# Side-chain replacements in a nanobody modelled against an archaeal acylphosphatase

An aspartate on one helix of this archaeal acylphosphatase placed a negative charge among the leucines and alanines of the modelled binding site, which extended across a second helix and nearby loops. The binder was a nanobody, numbered sequentially along its chain rather than by an antibody convention.

Target sequence: MQIRAIAIVHGKVQGVGFRAATRALALDLGVKGYVENLSDGTVRVVAEAEEDIMENFLKCIEARELFGKNIVSKMDVTRENATGEFNDFSILR

Starting nanobody: QVQLVESGGGLVQAEGSLRLSCLVSGDSSKALLEGWYRQAPGKQREFVARIFRFGFIQYADSVRGRFTISKDNSKKTLYLQMGSLQPEDTAVYYCRLLMFEIYWGQGTQVTVSS

In silico complex, binder last:
């Protein structure tokens, strides 16, 4: 059962390798979609995967730490039906 | 800094069993994924099994029902119990941790004879 999630990730998440780490996790789990920095300092993650994989992918992103500190302060997640449009997991900007 | 050392490989006859161990040194309390991969001669390294920090366990289709991944946090050891082994399971087996960075062990050879 494929789903799509759009997550807006808050915290100290720009300029710290978060997008690269998110892509690496996505490729490892077979998650498709993209990640991008937004101008307000947040990061948007758009992902498609089986429901169980998606929920664990999102938990891993939220638990991300750097130097022993959690860098994600919150995530606003919207879930919807997957379209199947993604072939890979990309960093857009 | 984390280091991973695999052990438990060896030669076994088809239908046999082995248990691999991966001793983790250093602080791995924040690992998001812990798992096993393998690489057969002339092939790319492939996923075998993993445990998510939150308890979800995932297996490659080729090993589901035959292999069991587990961990003992008190011994800082990740295990792979391999049963019903077949010649196609012959490979170097690597343990792997994902924290912010990826850590690999040096691998342990498993050879399954017919």
């Amino acid at each position: 059962m494929q789903i799509r999630a759009i997550a807006i990730v808050h915290g100290k998440v720009q300029g710290v390798g978060f997008r690269a780490a998110t892509r690496a996790l996505a490729l490892d789990l077979g998650v498709k979609g993209y990640v991008e920095n937004l101008s307000d300092g947040t990061v948007r993650v758009v992902a498609e995967a089986e429901e169980d994989i998606m929920e664990n992918f999102l938990k891993c992103i939220e638990a991300r730490e750097l130097f022993g500190k959690n860098i994600v302060s919150k995530m606003d997640v919207t879930r919807e039906n997957a379209t199947g449009e993604f072939n890979d997991f990309s960093i857009l900007r | 800094q984390v280091q991973l050392v695999e052990s438990g490989g060896g030669l076994v006859q088809a239908e046999g069993s082995l248990r691999l161990s991966c001793l983790v040194s250093g602080d791995s309390s924040k690992a998001l994924l812990e798992g096993w991969y393998r690489q057969a001669p002339g092939k790319q390294r492939e996923f075998v099994a993993r445990i998510f920090r939150f308890g979800f366990i995932q297996y490659a289709d080729s090993v589901r029902g035959r292999f069991t991944i587990s961990k003992d946090n008190s011994k800082k050891t990740l295990y792979l119990q391999m049963g019903s082994l077949q010649p196609e399971d012959t490979a170097v087996y690597y343990c792997r941790l994902l924290m912010f960075e990826i850590y690999w062990g040096q691998g342990t050879q498993v050879t399954v004879s017919s």

All structures and outcomes were computed, so prediction rather than experiment decided each comparison.

In the starting model, that aspartate, the target's Asp28, formed hydrogen bonds with the binder's Tyr37 and Arg50 and a salt bridge with its Arg96. The binder's Leu32, Phe52, Phe54 and Phe56 lay against the helices, while its Lys30 and Phe100 reached the loops. Each variant was built from and compared with the best design so far, termed the incumbent.

## L33S, L98K and M99A

Following L33S, L98K and M99A, the nanobody was predicted to bind far less tightly. Its Leu33 in CDR1 had grazed the target's Leu25, Asp28, Leu29 and Cys60. In CDR3, Leu98 had brushed the target's Leu25 and Met99 had no consistent partner. The variant could not be placed reliably. Polar side chains may have suited this leucine-rich surface poorly, but no single replacement could be blamed.

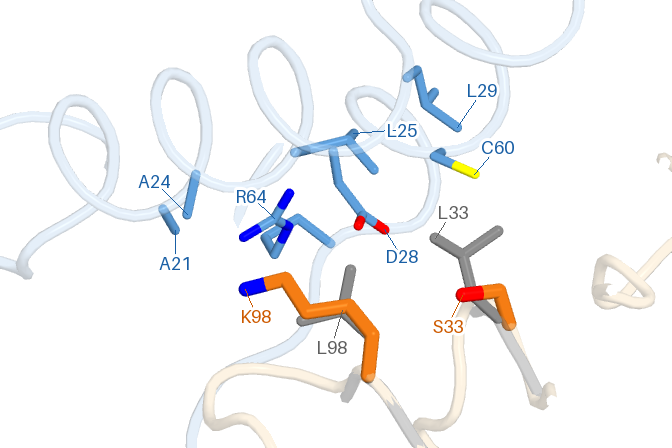
L33S and L98K laid onto the earlier pose near the target's Leu25, Asp28 and Leu29, with old side chains gray, new ones orange and target residues blue. Here and below, any dashes link polar atoms that lie close in one sampled model; the text follows the consensus of the predictions, so the two can differ.

## Q58M

The Q58M variant was compared with the incumbent, and its predicted binding was judged worse. The binder's Gln58, in CDR2, had only skimmed the target's Leu29 and Ile53. Methionine might seem a natural partner for both, yet no dependable pose emerged, and such light contacts did not explain the loss.

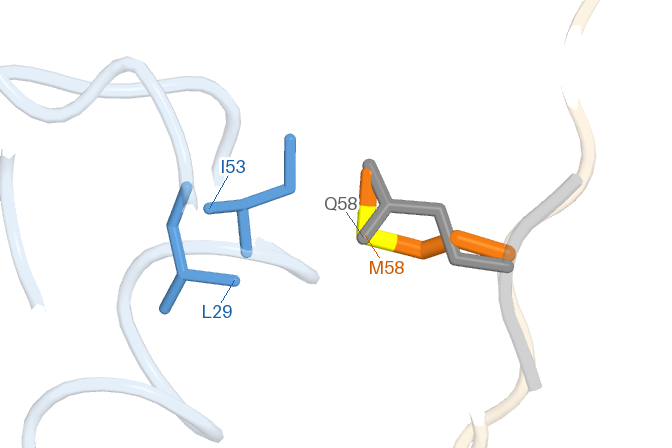
Q58M beside the target's Leu29 and Ile53.

## F100D

For F100D, the computed interface was worse than the incumbent's. The binder's Phe100 had rested against the target's Gly17, Ala21, Arg64 and Leu66, and with aspartate the pose became uncertain. Any attraction to Arg64 apparently failed to compensate for removing a broad ring from largely nonpolar surroundings.

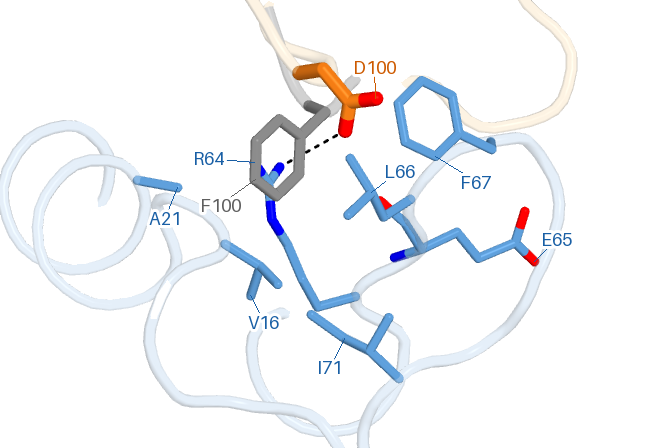
F100D with the target's Ala21, Arg64 and Leu66.

## F56T

Set against the incumbent, F56T was predicted to bind far more weakly. The binder's Phe56, in CDR2, had covered the target's Asp52, Ile53 and Asn56. Threonine gave no trustworthy pose, plausibly because a short, branched side chain could not span that stretch of helix.

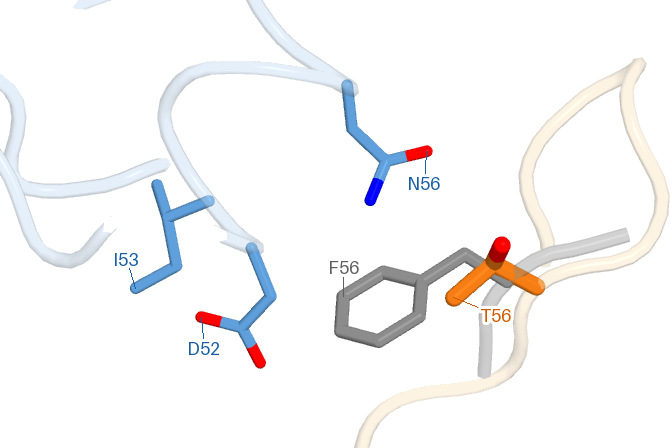
F56T near the target's Asp52, Ile53 and Asn56.

## F56Q

With F56Q, the nanobody was expected to bind less tightly. Glutamine is longer than threonine and could in principle hydrogen-bond to the target's Asp52 or Asn56, but no settled arrangement replaced the phenylalanine's packing. These polar residues seemed to serve mainly as a surface for a flat ring.

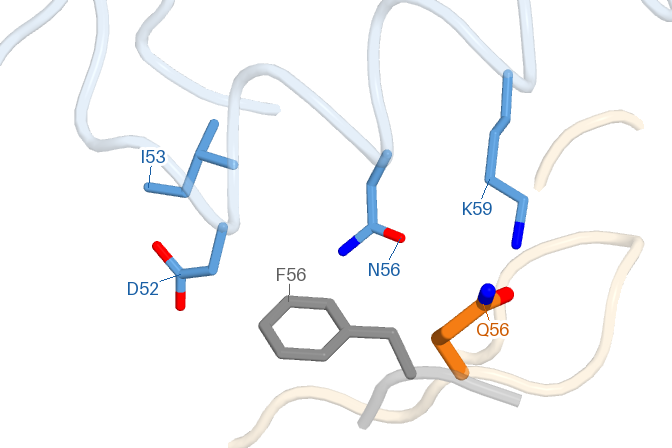
F56Q with the target's Asp52, Ile53, Asn56 and Lys59.

## K30D, M99A and I102T

The variant combining K30D, M99A and I102T was judged better in predicted binding, and it became the incumbent. In CDR1, Asp30 still lay against the target's Glu65 but lacked the salt bridge that Lys30 had made. Ala99 lightly met the target's Arg64, whereas methionine had made no lasting contact, and binder position 102 remained without a regular partner.

Elsewhere, the binder's Arg96 gained packing against Asp28 and its Leu98 against Leu25, while its Phe56 lost Ile53. A smaller residue 99 may have let CDR3 settle closer, although the credit could not be divided among the replacements.

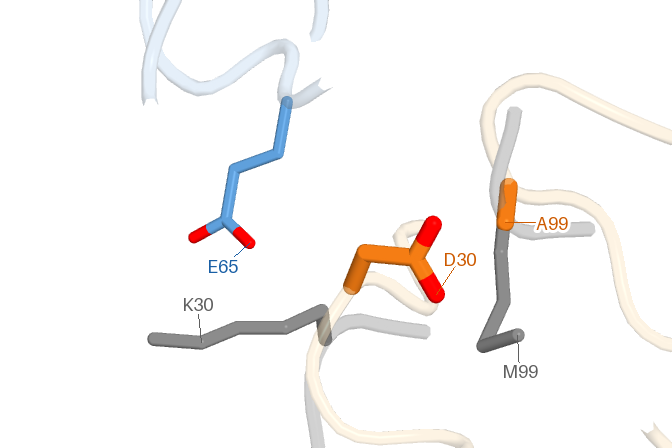
K30D and M99A, shown with the target's Glu65.

## L33P, F54M and L98V

The modelled interface for L33P, F54M and L98V was far worse than the incumbent's. The binder's Phe54 had lain across the target's Lys59, Cys60 and Ala63, its Leu98 against Leu25 and Asp28, and its Leu33 at the fringe of contact. No reliable pose remained. Proline restricts the backbone, methionine lacks a ring and valine shortens the reach, so any of them could have contributed.

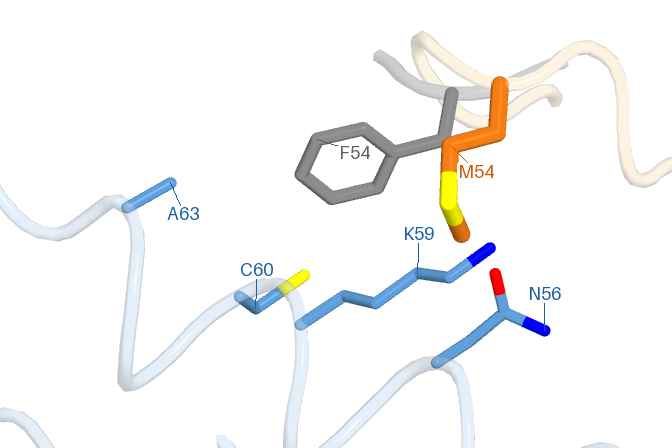
F54M laid onto the earlier pose beside the target's Lys59, Cys60 and Ala63.

## D30N, L33F and F56L

Relative to the incumbent, the variant with D30N, L33F and F56L was predicted to bind far more weakly. Asn30 kept the contact with the target's Glu65, and Phe33 pressed against its Asp28, which leucine had only grazed. Leu56 retained the target's Asn56 but lost Asp52. The binder's Phe100 gained Ile71, while its Arg96 no longer packed against Asp28. Crowding at Asp28 and the loss of the ring at binder position 56 were both plausible causes.

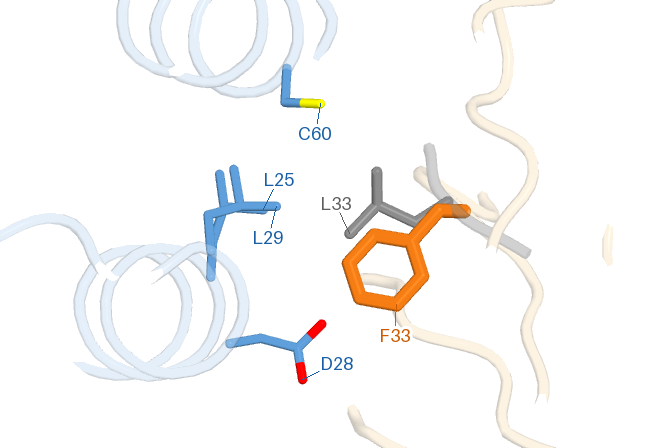
L33F among the target's Leu25, Asp28, Leu29 and Cys60.

## R96H

Following R96H, the nanobody was predicted to bind more tightly, and this variant became the incumbent, retaining K30D, M99A and I102T. In CDR3, Arg96 had packed against the target's Asp28 and formed a salt bridge with it, whereas His96 only brushed it. The contacts alone did not account for the gain. Since the binder's Tyr37 and Arg50 also engaged Asp28, a more compact polar residue may have fitted better there.

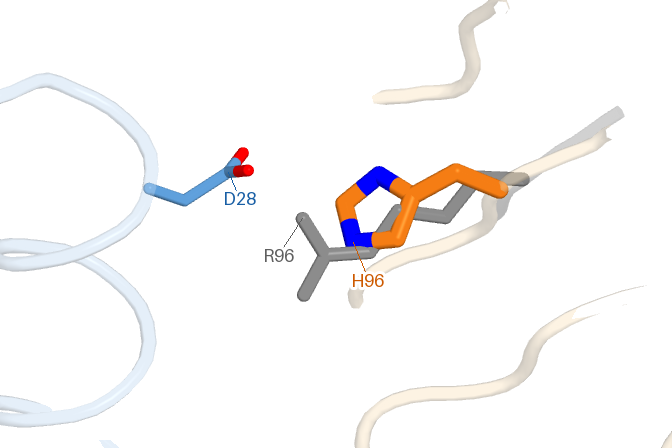
R96H beside the target's Asp28.

## S28T, Q58N and F100L

The variant carrying S28T, Q58N and F100L was judged far worse in predicted binding. The binder's Ser28 had no stable partner and its Gln58 only marginal ones, but its Phe100 had been nestled among the target's Gly17, Phe18, Ala21, Arg64 and Leu66. With no credible pose to inspect, F100L was the likeliest cause, though this variant did not isolate it.

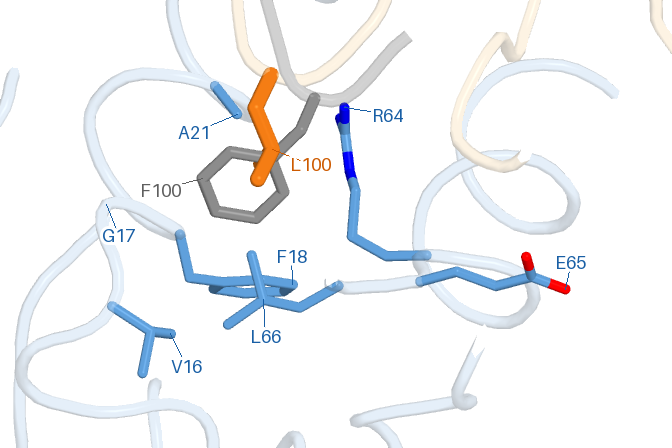
F100L near the target's Gly17, Phe18, Ala21, Arg64 and Leu66.

## F56Y, L98K and F100L

For F56Y, L98K and F100L together, the computed interface was far worse. All three binder positions had packed against the target: Phe56 at Asp52, Ile53 and Asn56, Leu98 at Leu25 and Asp28, and Phe100 between helix and loops. The variant added a hydroxyl, introduced a charge and removed a ring, and its uncertain placement left these effects entangled.

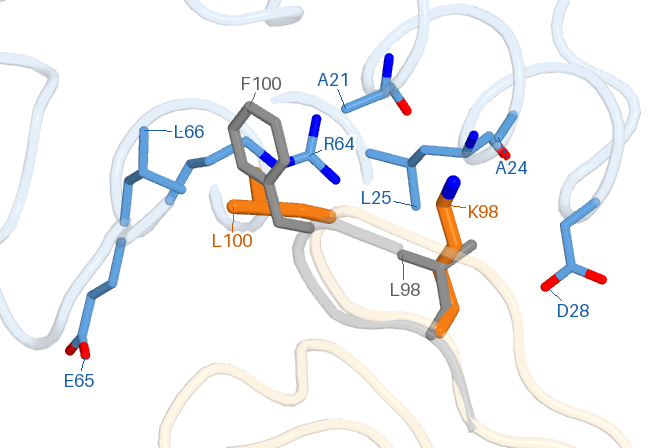
F100L and L98K laid onto the earlier pose near the target's Ala21, Leu25, Asp28 and Leu66.

## F54V

Against the incumbent, F54V was predicted to bind far more weakly. The binder's Phe54, in CDR2, had spread over the target's Lys59, Cys60 and Ala63, and valine yielded no secure pose. Valine is also hydrophobic, so the ring's reach and flat face were probably what suited the lysine's aliphatic stem and its small neighbours.

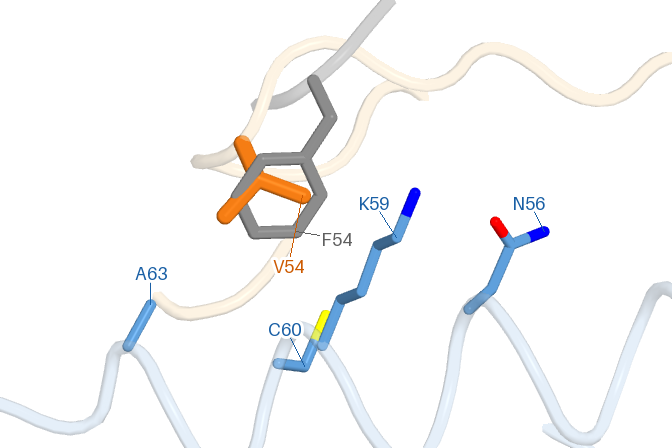
F54V with the target's Asn56, Lys59, Cys60 and Ala63.

## F100L

With F100L alone, the nanobody was expected to bind far less tightly. The packing of Phe100 from the target's Gly17 and Phe18 across to Leu66 gave way to an unresolved pose. This replacement was therefore damaging enough to explain the losses in both combinations containing it. Taken with F100D, it suggested a need for aromatic size and shape beyond hydrophobicity.

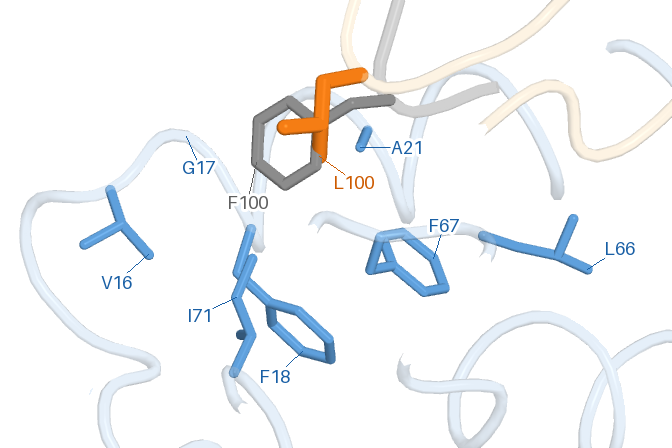
F100L beside the target's Gly17, Phe18, Ala21 and Leu66.

## L33H, F56Y and A99Q

The variant with L33H, F56Y and A99Q was judged far worse in predicted binding. The binder's Leu33 had skimmed the target's Leu25, Asp28 and Leu29, its Phe56 had covered Asp52, Ile53 and Asn56, and the backbone of its Ala99 had hydrogen-bonded to Arg64. No convincing pose was found. Glutamine may have disturbed that close approach, but none of these replacements, including the conservative tyrosine, was tested alone.

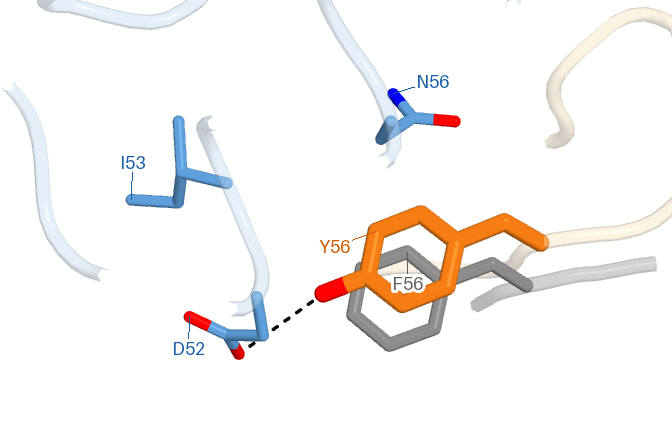
F56Y near the target's Asp52, Ile53 and Asn56.

## L98K

The predicted interface for L98K alone was far worse than the incumbent's. The binder's Leu98 had sat against the target's Leu25 and Asp28. Lysine might have paired with the aspartate, yet the variant could not be positioned with confidence. Losing nonpolar packing and partly burying a charge probably outweighed any attraction.

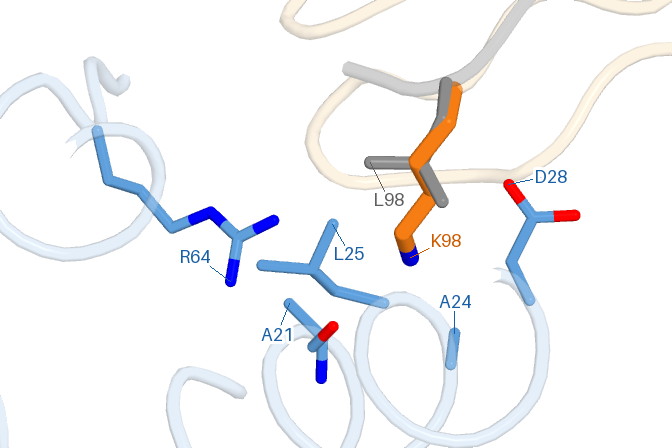
L98K laid onto the earlier pose beside the target's Ala24, Leu25 and Asp28.

## H96F

Compared with the incumbent, H96F was predicted to bind far more weakly. The binder's His96 had been in light contact with the target's Asp28, and phenylalanine left the pose undetermined. Both arginine and histidine had supported a defined complex, which suggested that the carboxylate needed a polar neighbour here.

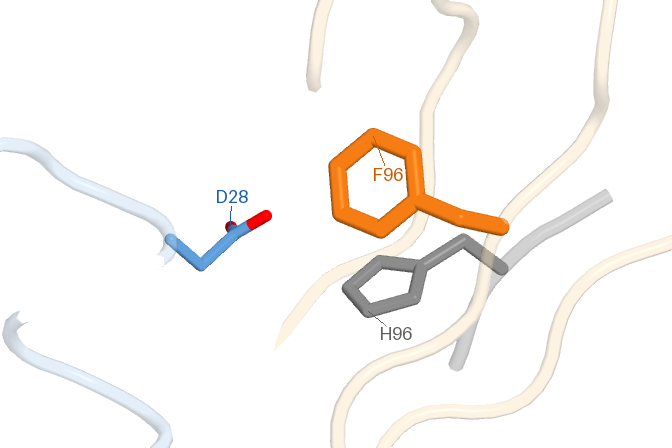
H96F next to the target's Asp28.

## The resulting design

The best design carried K30D, R96H, M99A and I102T. Its predicted binding was far better than that of the starting nanobody, although the interface was modelled with only moderate confidence. The target's Asp28 and Glu65 both had salt bridges in this model, now with the binder's Arg50 and Arg53, respectively.

Final nanobody: QVQLVESGGGLVQAEGSLRLSCLVSGDSSDALLEGWYRQAPGKQREFVARIFRFGFIQYADSVRGRFTISKDNSKKTLYLQMGSLQPEDTAVYYCHLLAFETYWGQGTQVTVSS

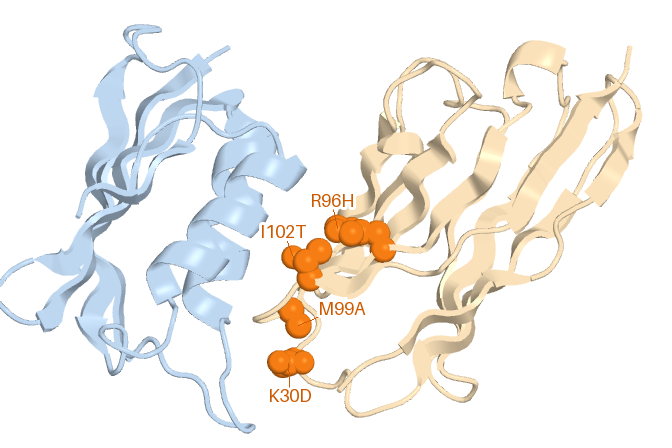
The whole final complex, with the target pale blue, the binder pale orange and side chains that differ from the start as orange spheres.

## What the predictions favored

The predictions favored phenylalanine at binder positions 54 and 56, along the target helix from Asp52 to Ala63, and at position 100, between Phe18, Ala21 and Leu66. Smaller or polar replacements tested singly at these positions all lowered predicted binding. The binder's Leu32 and Phe52 added packing around the target's Cys60 but were never varied.

Around the target's Asp28, the preferred arrangement was hydrogen bonding from the binder's Tyr37 and Arg50, also unvaried, with compact, polar histidine at position 96 and leucine at 98 reaching the target's Leu25. Alanine at binder position 99 accompanied a backbone hydrogen bond to Arg64, though its benefit was never isolated.

The changes to avoid were removal of the CDR2 and CDR3 rings tested here, lysine at binder position 98 and phenylalanine at 96. Positions 33 and 58 also warranted caution despite their light contacts. Overall, the models favored close aromatic and leucine packing with a polar setting for Asp28, and gave no reward for simply placing an opposite charge near a charged target residue.